The target is the damage-inducible protein DinB from Bacillus.

Target sequence: MKGLFQYNWEVRHAWFKWCLSQPQEELVKKRSGGMGSIKKNLFHIVDVEVSWIYAILEKPDIQPDYSHYQTIQQIARFSDLHRSEIESVIFNYSSAFEHLPVKAAWSDEVCTQGDILRHLIAHEIHHIGQISVWTRESGSAPVSASYIGRKI

Starting binder sequence: MSLDVLRRIFRDSSSEAELEREVLRAVRRGMEDYERRGHHDRDGRDFRRLKEDLRRFARYLADNGHPDLARKATRMLYRQFDIDIDLDQ

This is the structural model for those sequences.
Amino acid sequence: MKGLFQYNWEVRHAWFKWCLSQPQEELVKKRSGGMGSIKKNLFHIVDVEVSWIYAILEKPDIQPDYSHYQTIQQIARFSDLHRSEIESVIFNYSSAFEHLPVKAAWSDEVCTQGDILRHLIAHEIHHIGQISVWTRESGSAPVSASYIGRKI
Amino acid sequence: MSLDVLRRIFRDSSSEAELEREVLRAVRRGMEDYERRGHHDRDGRDFRRLKEDLRRFARYLADNGHPDLARKATRMLYRQFDIDIDLDQ
Repeated sequence: MKGLFQYNWEVRHAWFKWCLSQPQEELVKKRSGGMGSIKKNLFHIVDVEVSWIYAILEKPDIQPDYSHYQTIQQIARFSDLHRSEIESVIFNYSSAFEHLPVKAAWSDEVCTQGDILRHLIAHEIHHIGQISVWTRESGSAPVSASYIGRKI
Repeated sequence: MSLDVLRRIFRDSSSEAELEREVLRAVRRGMEDYERRGHHDRDGRDFRRLKEDLRRFARYLADNGHPDLARKATRMLYRQFDIDIDLDQ
């Protein structure tokens, strides 16, 4: 489980770097599927990760407003700001925590820690895949999605 | 998902906690019913209708004294179901 989070964070970092070389119009261009643009997909990935990790940590929910994130740099800073808290949950995770109940304030159901962490892994990969397709449609090569060959 | 469900919840709920629980459950059940009927195409007409119904649902909550609950419902849709509801449209 830890290795897939580290993979996702490496791929995310590479996508943030790729975005820095792109005009703003490309990042906000309306796309079919996902959250509708590259920038909004990346914001959404980070918001979902932080919100579920905060539910595990029993911290008050943060409610970031996408309209306040005008640049990709602001979204990258949002990602970095919370990384150590997220790492503390991921690196201390073991099979003993698999079935521990978690209730997010904004959800109607109790979930398990194990299911939340699997959801976060899959959710990011899904949305990064959307960004990869949009990037190819615009004529650019996407960031590599390979897990094999990474030093994780 | 229809406003009749929400009006019934308003009529039948006896506390704020019960109202919140029943509203969030109604949102989840609406999404589960959509998926159960084989509607997985998020670019199609049926999905656009679902989003419109959910937007009206959340707007009704906000307009009827429950803006915090409307925000919670949109957060659940966003974070759990990948549905972005813009109440300003």

All structures and binding effects here are predictions, drawn from modelled interfaces rather than from measurements.

## Design 1

With E20A+D43T in the binder, predicted binding is essentially unchanged. E20, in helix 2, only grazes target A105, while the loop residue D43 hydrogen-bonds to target S32. Neither replacement keeps a steady contact, which suggests that both interactions are dispensable. The starting binder remains the parent sequence.

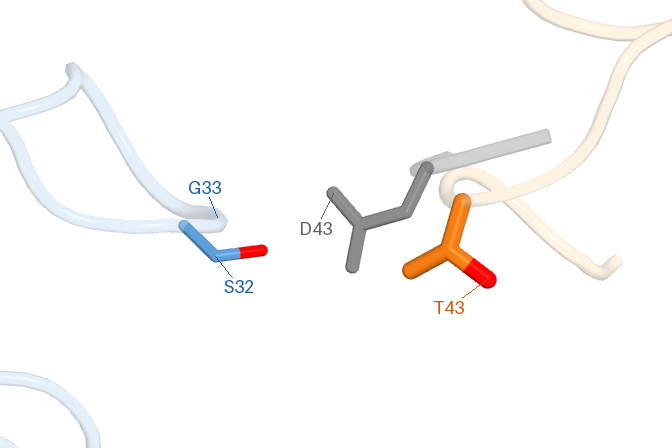
D43T near target S32 and G33, with the old side chain gray, the new one orange and target residues blue. Only one of the repeated predictions is pictured each time, with dashes for its possible hydrogen bonds; the discussion ignores those that don't recur across predictions.

## Design 2

Y78F+Q80H, both in helix 4, leaves computed binding about level and is not retained. F78 gives up the tyrosine's hydrogen bond to target H44 but lies against target M35, F43, H44 and D47. H80 loses the glutamine's hydrogen bond to target S107. Nonpolar contact may matter more than the hydroxyl at position 78.

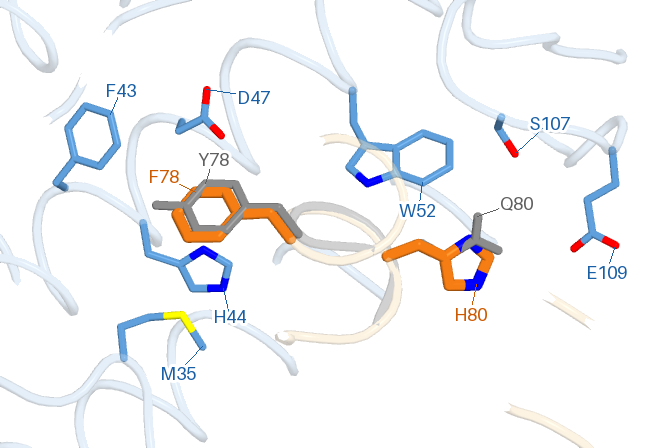
Y78F and Q80H with target M35, F43, H44, D47, W52, S107 and E109.

## Design 3

L24Y+R79E is strongly disfavored by the calculation, and no reliable complex emerges. In the parent sequence, L24 in helix 2 touches target D108. R79 in helix 4 forms salt bridges with target D47 and D61 and rests against V48, S51 and W106. A glutamate there would probably be repelled by the aspartates, although the bulkier Y24 may also contribute.

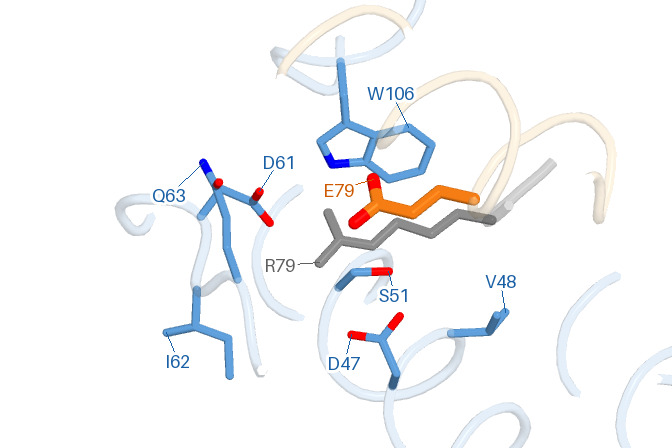
R79E laid onto the parent sequence's pose, near target D47, V48, S51, D61 and W106.

## Design 4

Computed binding goes down sharply with R28A+K72F, leaving the binder's placement uncertain. Alanine removes the salt bridges from R28, in helix 2, to target D108 and E109, a plausible cost. K72, in helix 4, only skims target A105 and W106, but the effect of a ring there cannot be separated out.

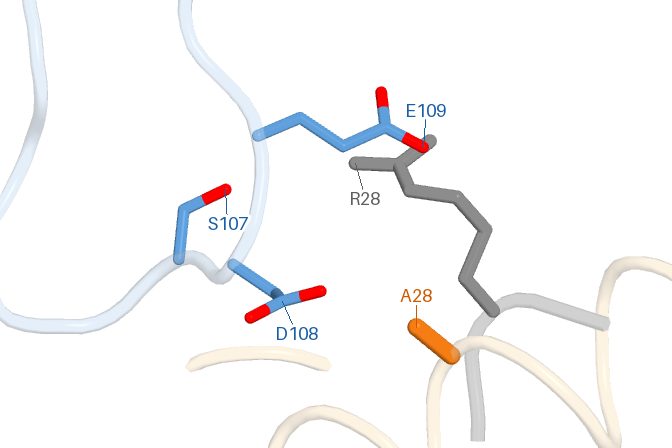
R28A beside target S107, D108 and E109.

## Design 5

L24R+M76F comes out far behind in the prediction, with no dependable binding mode. The original L24 rests on target D108, and M76, in helix 4, on target S107. Arginine might seem suited to the acidic D108, but either larger side chain could crowd this target loop.

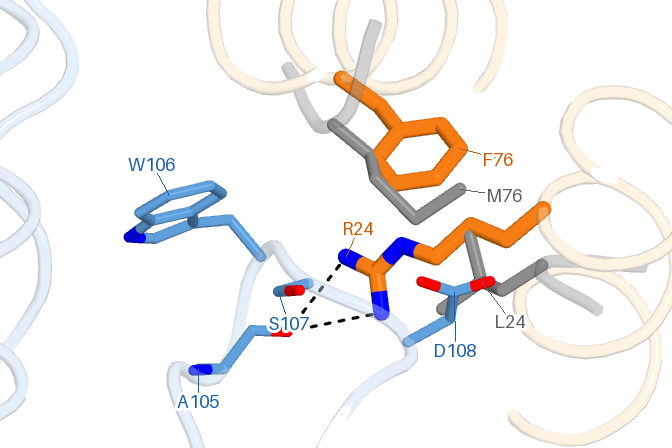
L24R and M76F along target A105, W106, S107 and D108.

## Design 6

R25H+R28K is predicted to weaken binding. In helix 2, H25 hydrogen-bonds to target D108, which R25 leaned against. K28 keeps the salt bridge to target E109 but loses the one to D108. Positive charge alone may be insufficient, since arginine's broad guanidinium group can span neighboring carboxylates more readily than lysine's amine.

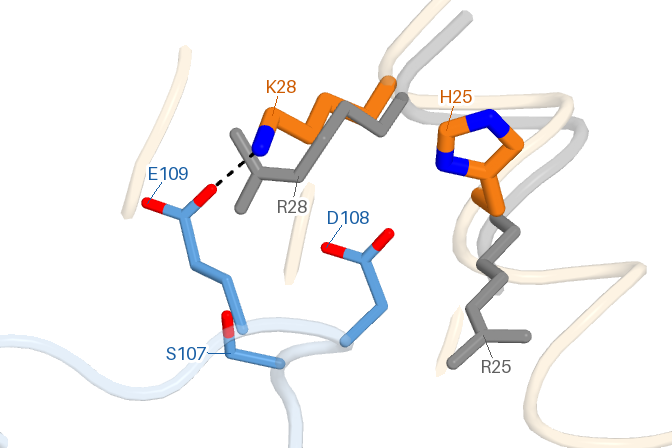
R25H and R28K with target S107, D108 and E109.

## Design 7

Predicted binding is reduced by E20A+R28I. A20 again makes no steady contact, and I28 touches target E109 without replacing the arginine's salt bridges. Because E20A was tolerated in design 1, the loss of charge pairing at position 28 is the likelier cause.

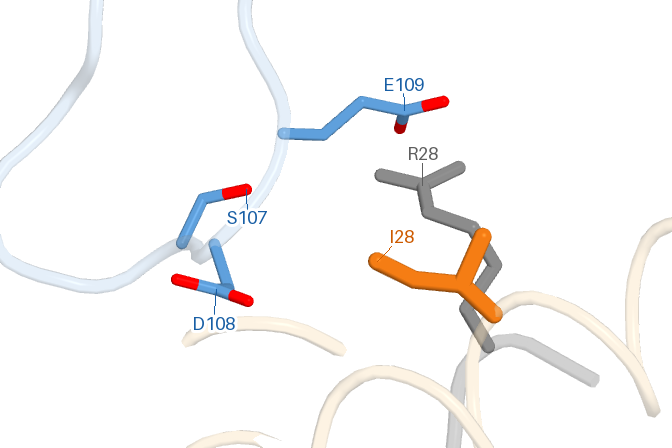
R28I facing target S107, D108 and E109.

## Design 8

The calculation disfavors Y78H+D82E. H78 keeps a hydrogen bond to target H44 but loses the tyrosine's contact with target M35. E82, in the loop after helix 4, preserves the aspartate's hydrogen bonds to target H44, H123 and H127. The cost may lie in reduced nonpolar contact at 78 or in fitting a longer acid among the histidines.

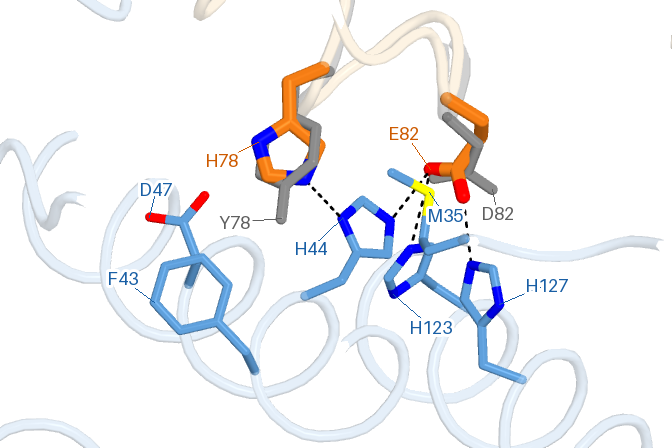
Y78H and D82E with target M35, H44, H123 and H127.

## Design 9

D43Q+Y78D greatly reduces predicted binding, and the complex cannot be modelled with confidence. The bond from binder D43 to target S32 appeared expendable in design 1, so suspicion falls on position 78. Aspartate would remove the ring lying on target M35 and H44 and put negative charge near target D47.

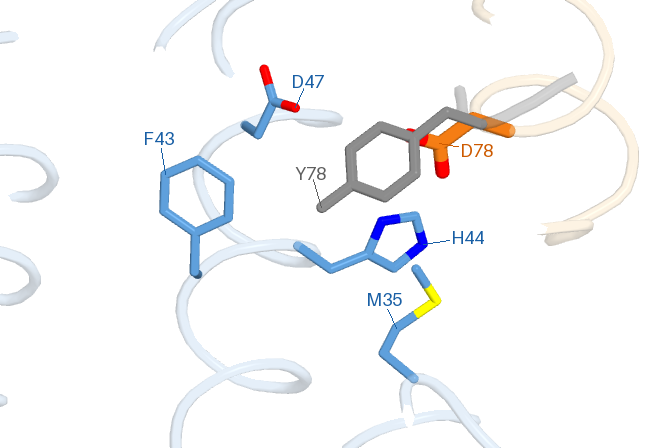
Y78D near target M35, F43, H44 and D47.

## Design 10

With R28M+D84F, computed binding drops steeply and no clear pose is found. Methionine cannot reproduce R28's salt bridges to target D108 and E109. Phenylalanine likewise removes the charge of D84, a loop residue that pairs with target K40 and touches M35. Either change could contribute.

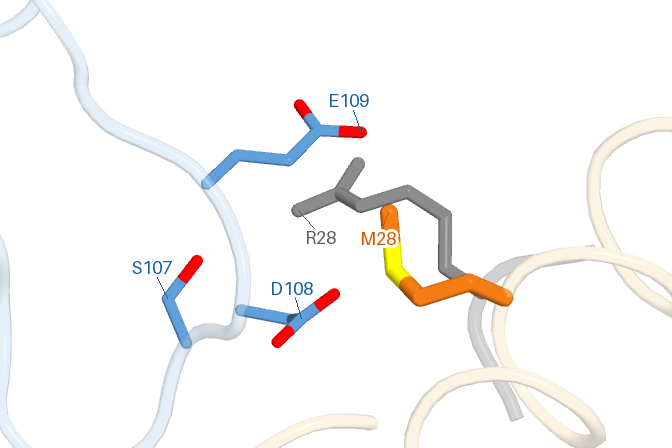
R28M next to target S107, D108 and E109.

## Design 11

R25H+R28Y comes out behind in the prediction. H25 hydrogen-bonds to target D108, while Y28 lies across D108 and E109 and hydrogen-bonds to the latter. These neutral interactions apparently do not make up for the arginine salt bridges. The parent sequence is still the starting binder.

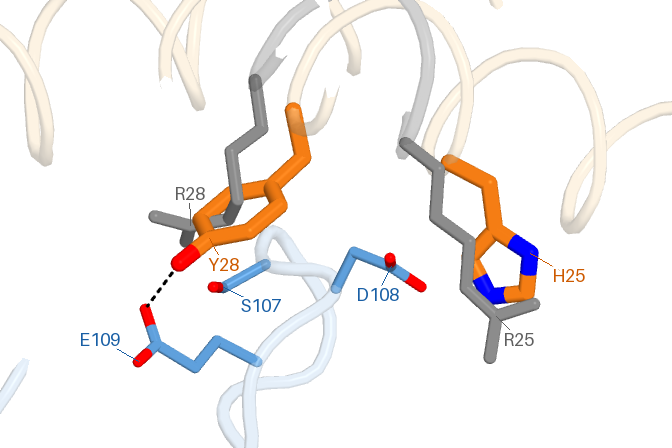
R25H and R28Y with target S107, D108 and E109.

## Design 12

F10L+R71G is predicted to strengthen binding and becomes the parent sequence. Position 10, in helix 1, has no steady target contact before or after, and G71, in helix 4, loses the arginine's faint touch on target Q63. Nearby, binder R75 gains a salt bridge to target D61, while binder R25 and D84 lose some contact. That bridge also appeared in design 2 without benefit, so the contacts do not clearly explain the gain.

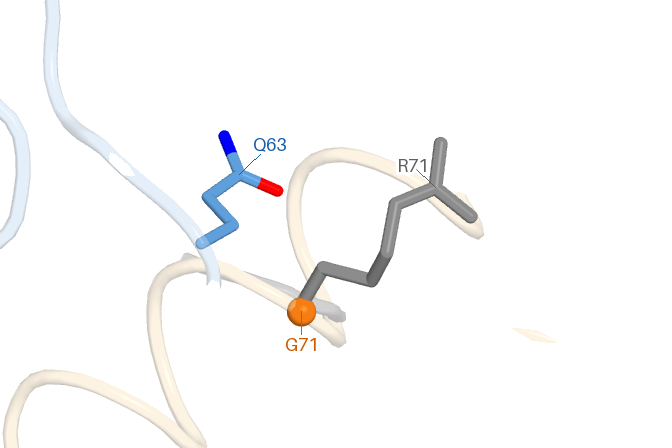
R71G near target Q63.

## Design 13

R25K+D84G makes no appreciable difference to predicted binding and is not kept. K25 only brushes target D108, as R25 does in the current parent sequence. G84 gives up the salt bridge to target K40, which therefore seems optional. The large loss in design 10 may instead reflect R28M or the bulk of F84.

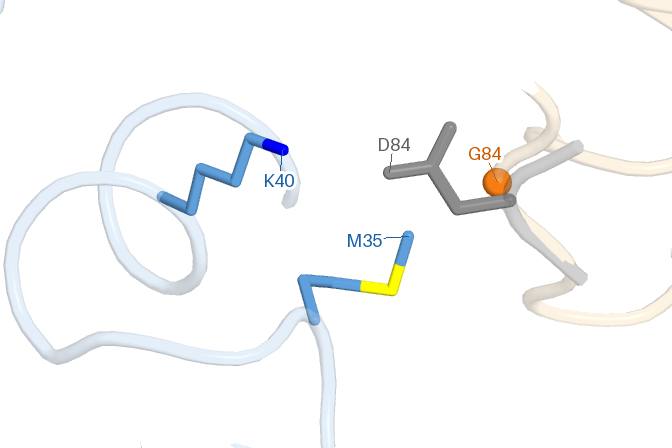
D84G with target M35 and K40.

## Design 14

Computed binding goes up with R21F+Y78L, and both substitutions enter the parent sequence. In helix 2, F21 settles against target D108, whereas R21 had no steady contact. L78 stays against target M35 and H44 without the tyrosine's hydrogen bond, consistent with a site that suits nonpolar side chains. Binder R25 also regains contact with target D108, and binder K72 meets target W106. Neither substitution can be credited alone.

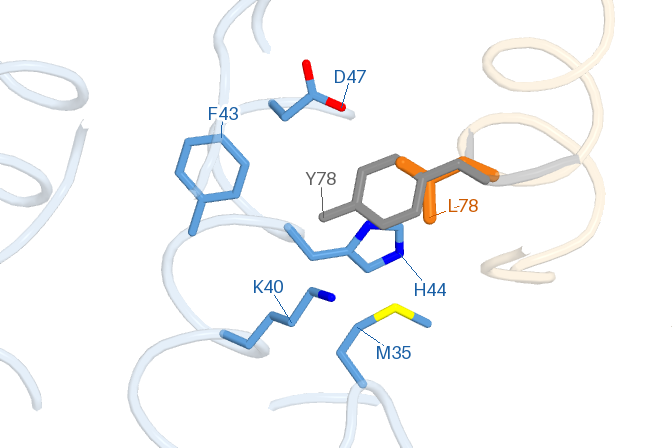
Y78L among target M35, K40, F43, H44 and D47.

## Design 15

A73V+R79L is favored by the calculation and is carried forward. Position 73, in helix 4, has no steady target contact in either form. L79 keeps the contacts with target V48, S51 and W106 and the backbone hydrogen bonds to target W52 and H119, but loses the arginine's salt bridges and side-chain hydrogen bonds.

Binder R75, already paired with target D61, takes over the salt bridge to D47 and the hydrogen bond to S51. Leucine plausibly suits the nonpolar part of the site while R75 satisfies its acids, though V73 may also contribute.

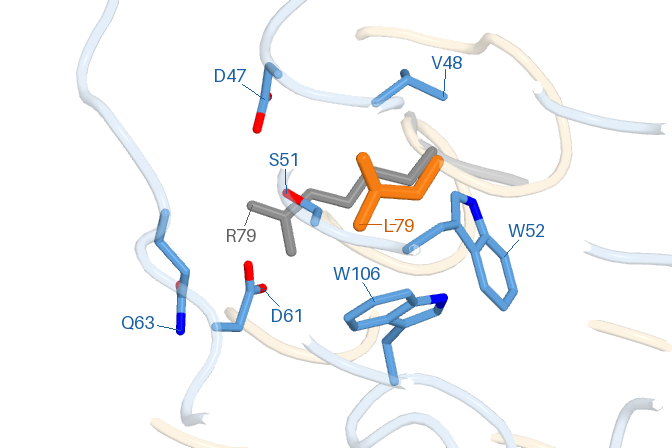
R79L with target D47, V48, S51, W52, D61 and W106.

## Design 16

Predicted binding falls sharply with F57L+K72N, and no reliable pose remains. F57, in helix 3, has no steady target contact, and K72 only grazes target A105 and W106. These contacts do not explain the loss, and an effect on the binder's own fold is possible.

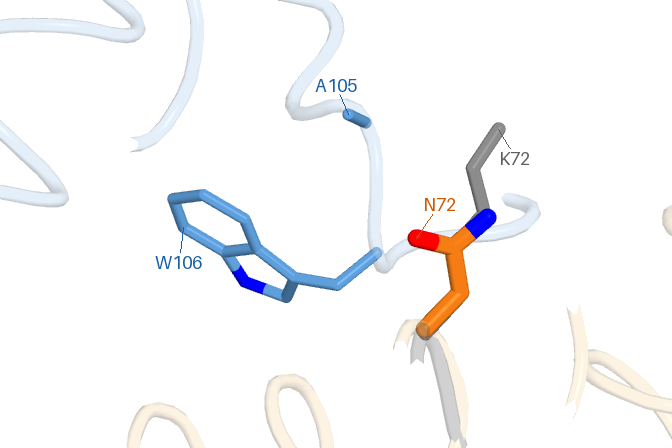
K72N laid onto the parent sequence's pose, near target A105 and W106.

## Design 17

The calculation strongly disfavors K72N+L79F, leaving the interface unresolved. A rigid phenylalanine ring may not fit where leucine sits against target V48, S51 and W106. However, K72N is shared with design 16 and could account for the loss by itself.

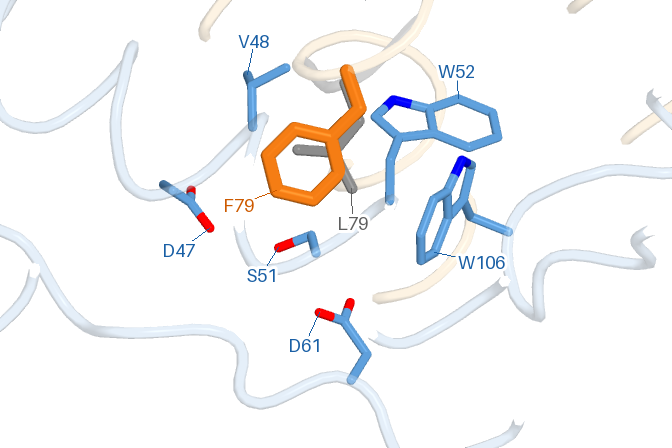
L79F laid onto the parent sequence's pose, among target D47, V48, S51, W52, D61 and W106.

## Design 18

K72N+M76G lands far behind in the prediction, without a trustworthy complex. Glycine removes the side chain that now rests on target W106 and may destabilize helix 4. Every design replacing K72 shows a large predicted loss, suggesting a role beyond its light contacts, but it is never changed alone.

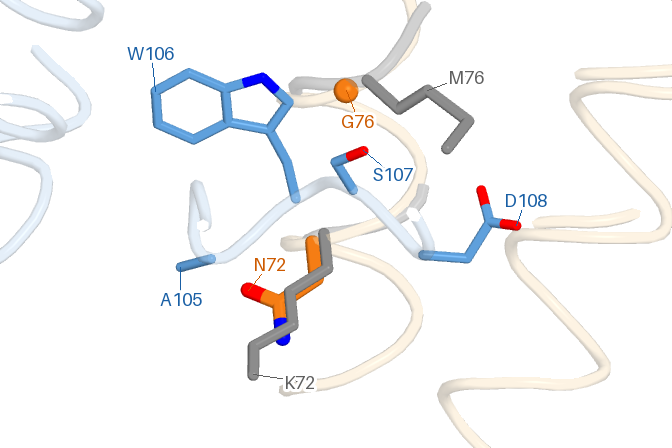
K72N and M76G laid onto the parent sequence's pose, beside target A105, W106, S107 and D108.

## Final sequence and interface preferences

The best overall is design 15, carrying F10L+R21F+R71G+A73V+Y78L+R79L. Its modelled interface is confident, and its predicted binding is greatly improved over the start.

Final binder sequence: MSLDVLRRILRDSSSEAELEFEVLRAVRRGMEDYERRGHHDRDGRDFRRLKEDLRRFARYLADNGHPDLAGKVTRMLLLQFDIDIDLDQ

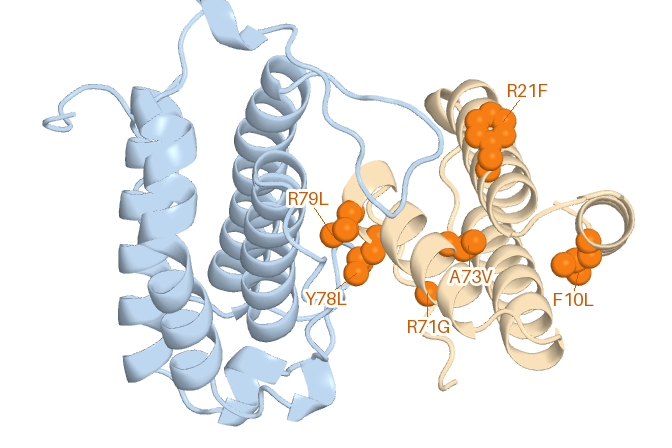
The final complex, with the target pale blue, the binder pale orange and side chains that differ from the start as orange spheres.

The predictions favor a binder that pairs the target's acidic patches with arginines and covers its nonpolar surfaces with hydrophobic side chains. On helix 2, R28 bridges target D108 and E109, while F21, L24 and R25 lie along the same target loop. On helix 4, R75 serves target D47 and D61, and M76 rests on target W106. Leucine suits position 78, against target M35 and H44, where phenylalanine is also tolerated, and position 79, against target V48, S51 and W106. Binder D82 hydrogen-bonds to target H44, H123 and H127, whereas the polar contacts of binder D43 and D84 appear optional.

Because the substitutions come in pairs, the cautions are inferences. The predictions argue against replacing R28, even with lysine, or K72, and against acids at 78 or 79 and histidine at 78. They also give reason to avoid larger side chains at 24, 76 and 82, glycine at 76, and phenylalanine at 79 or 84.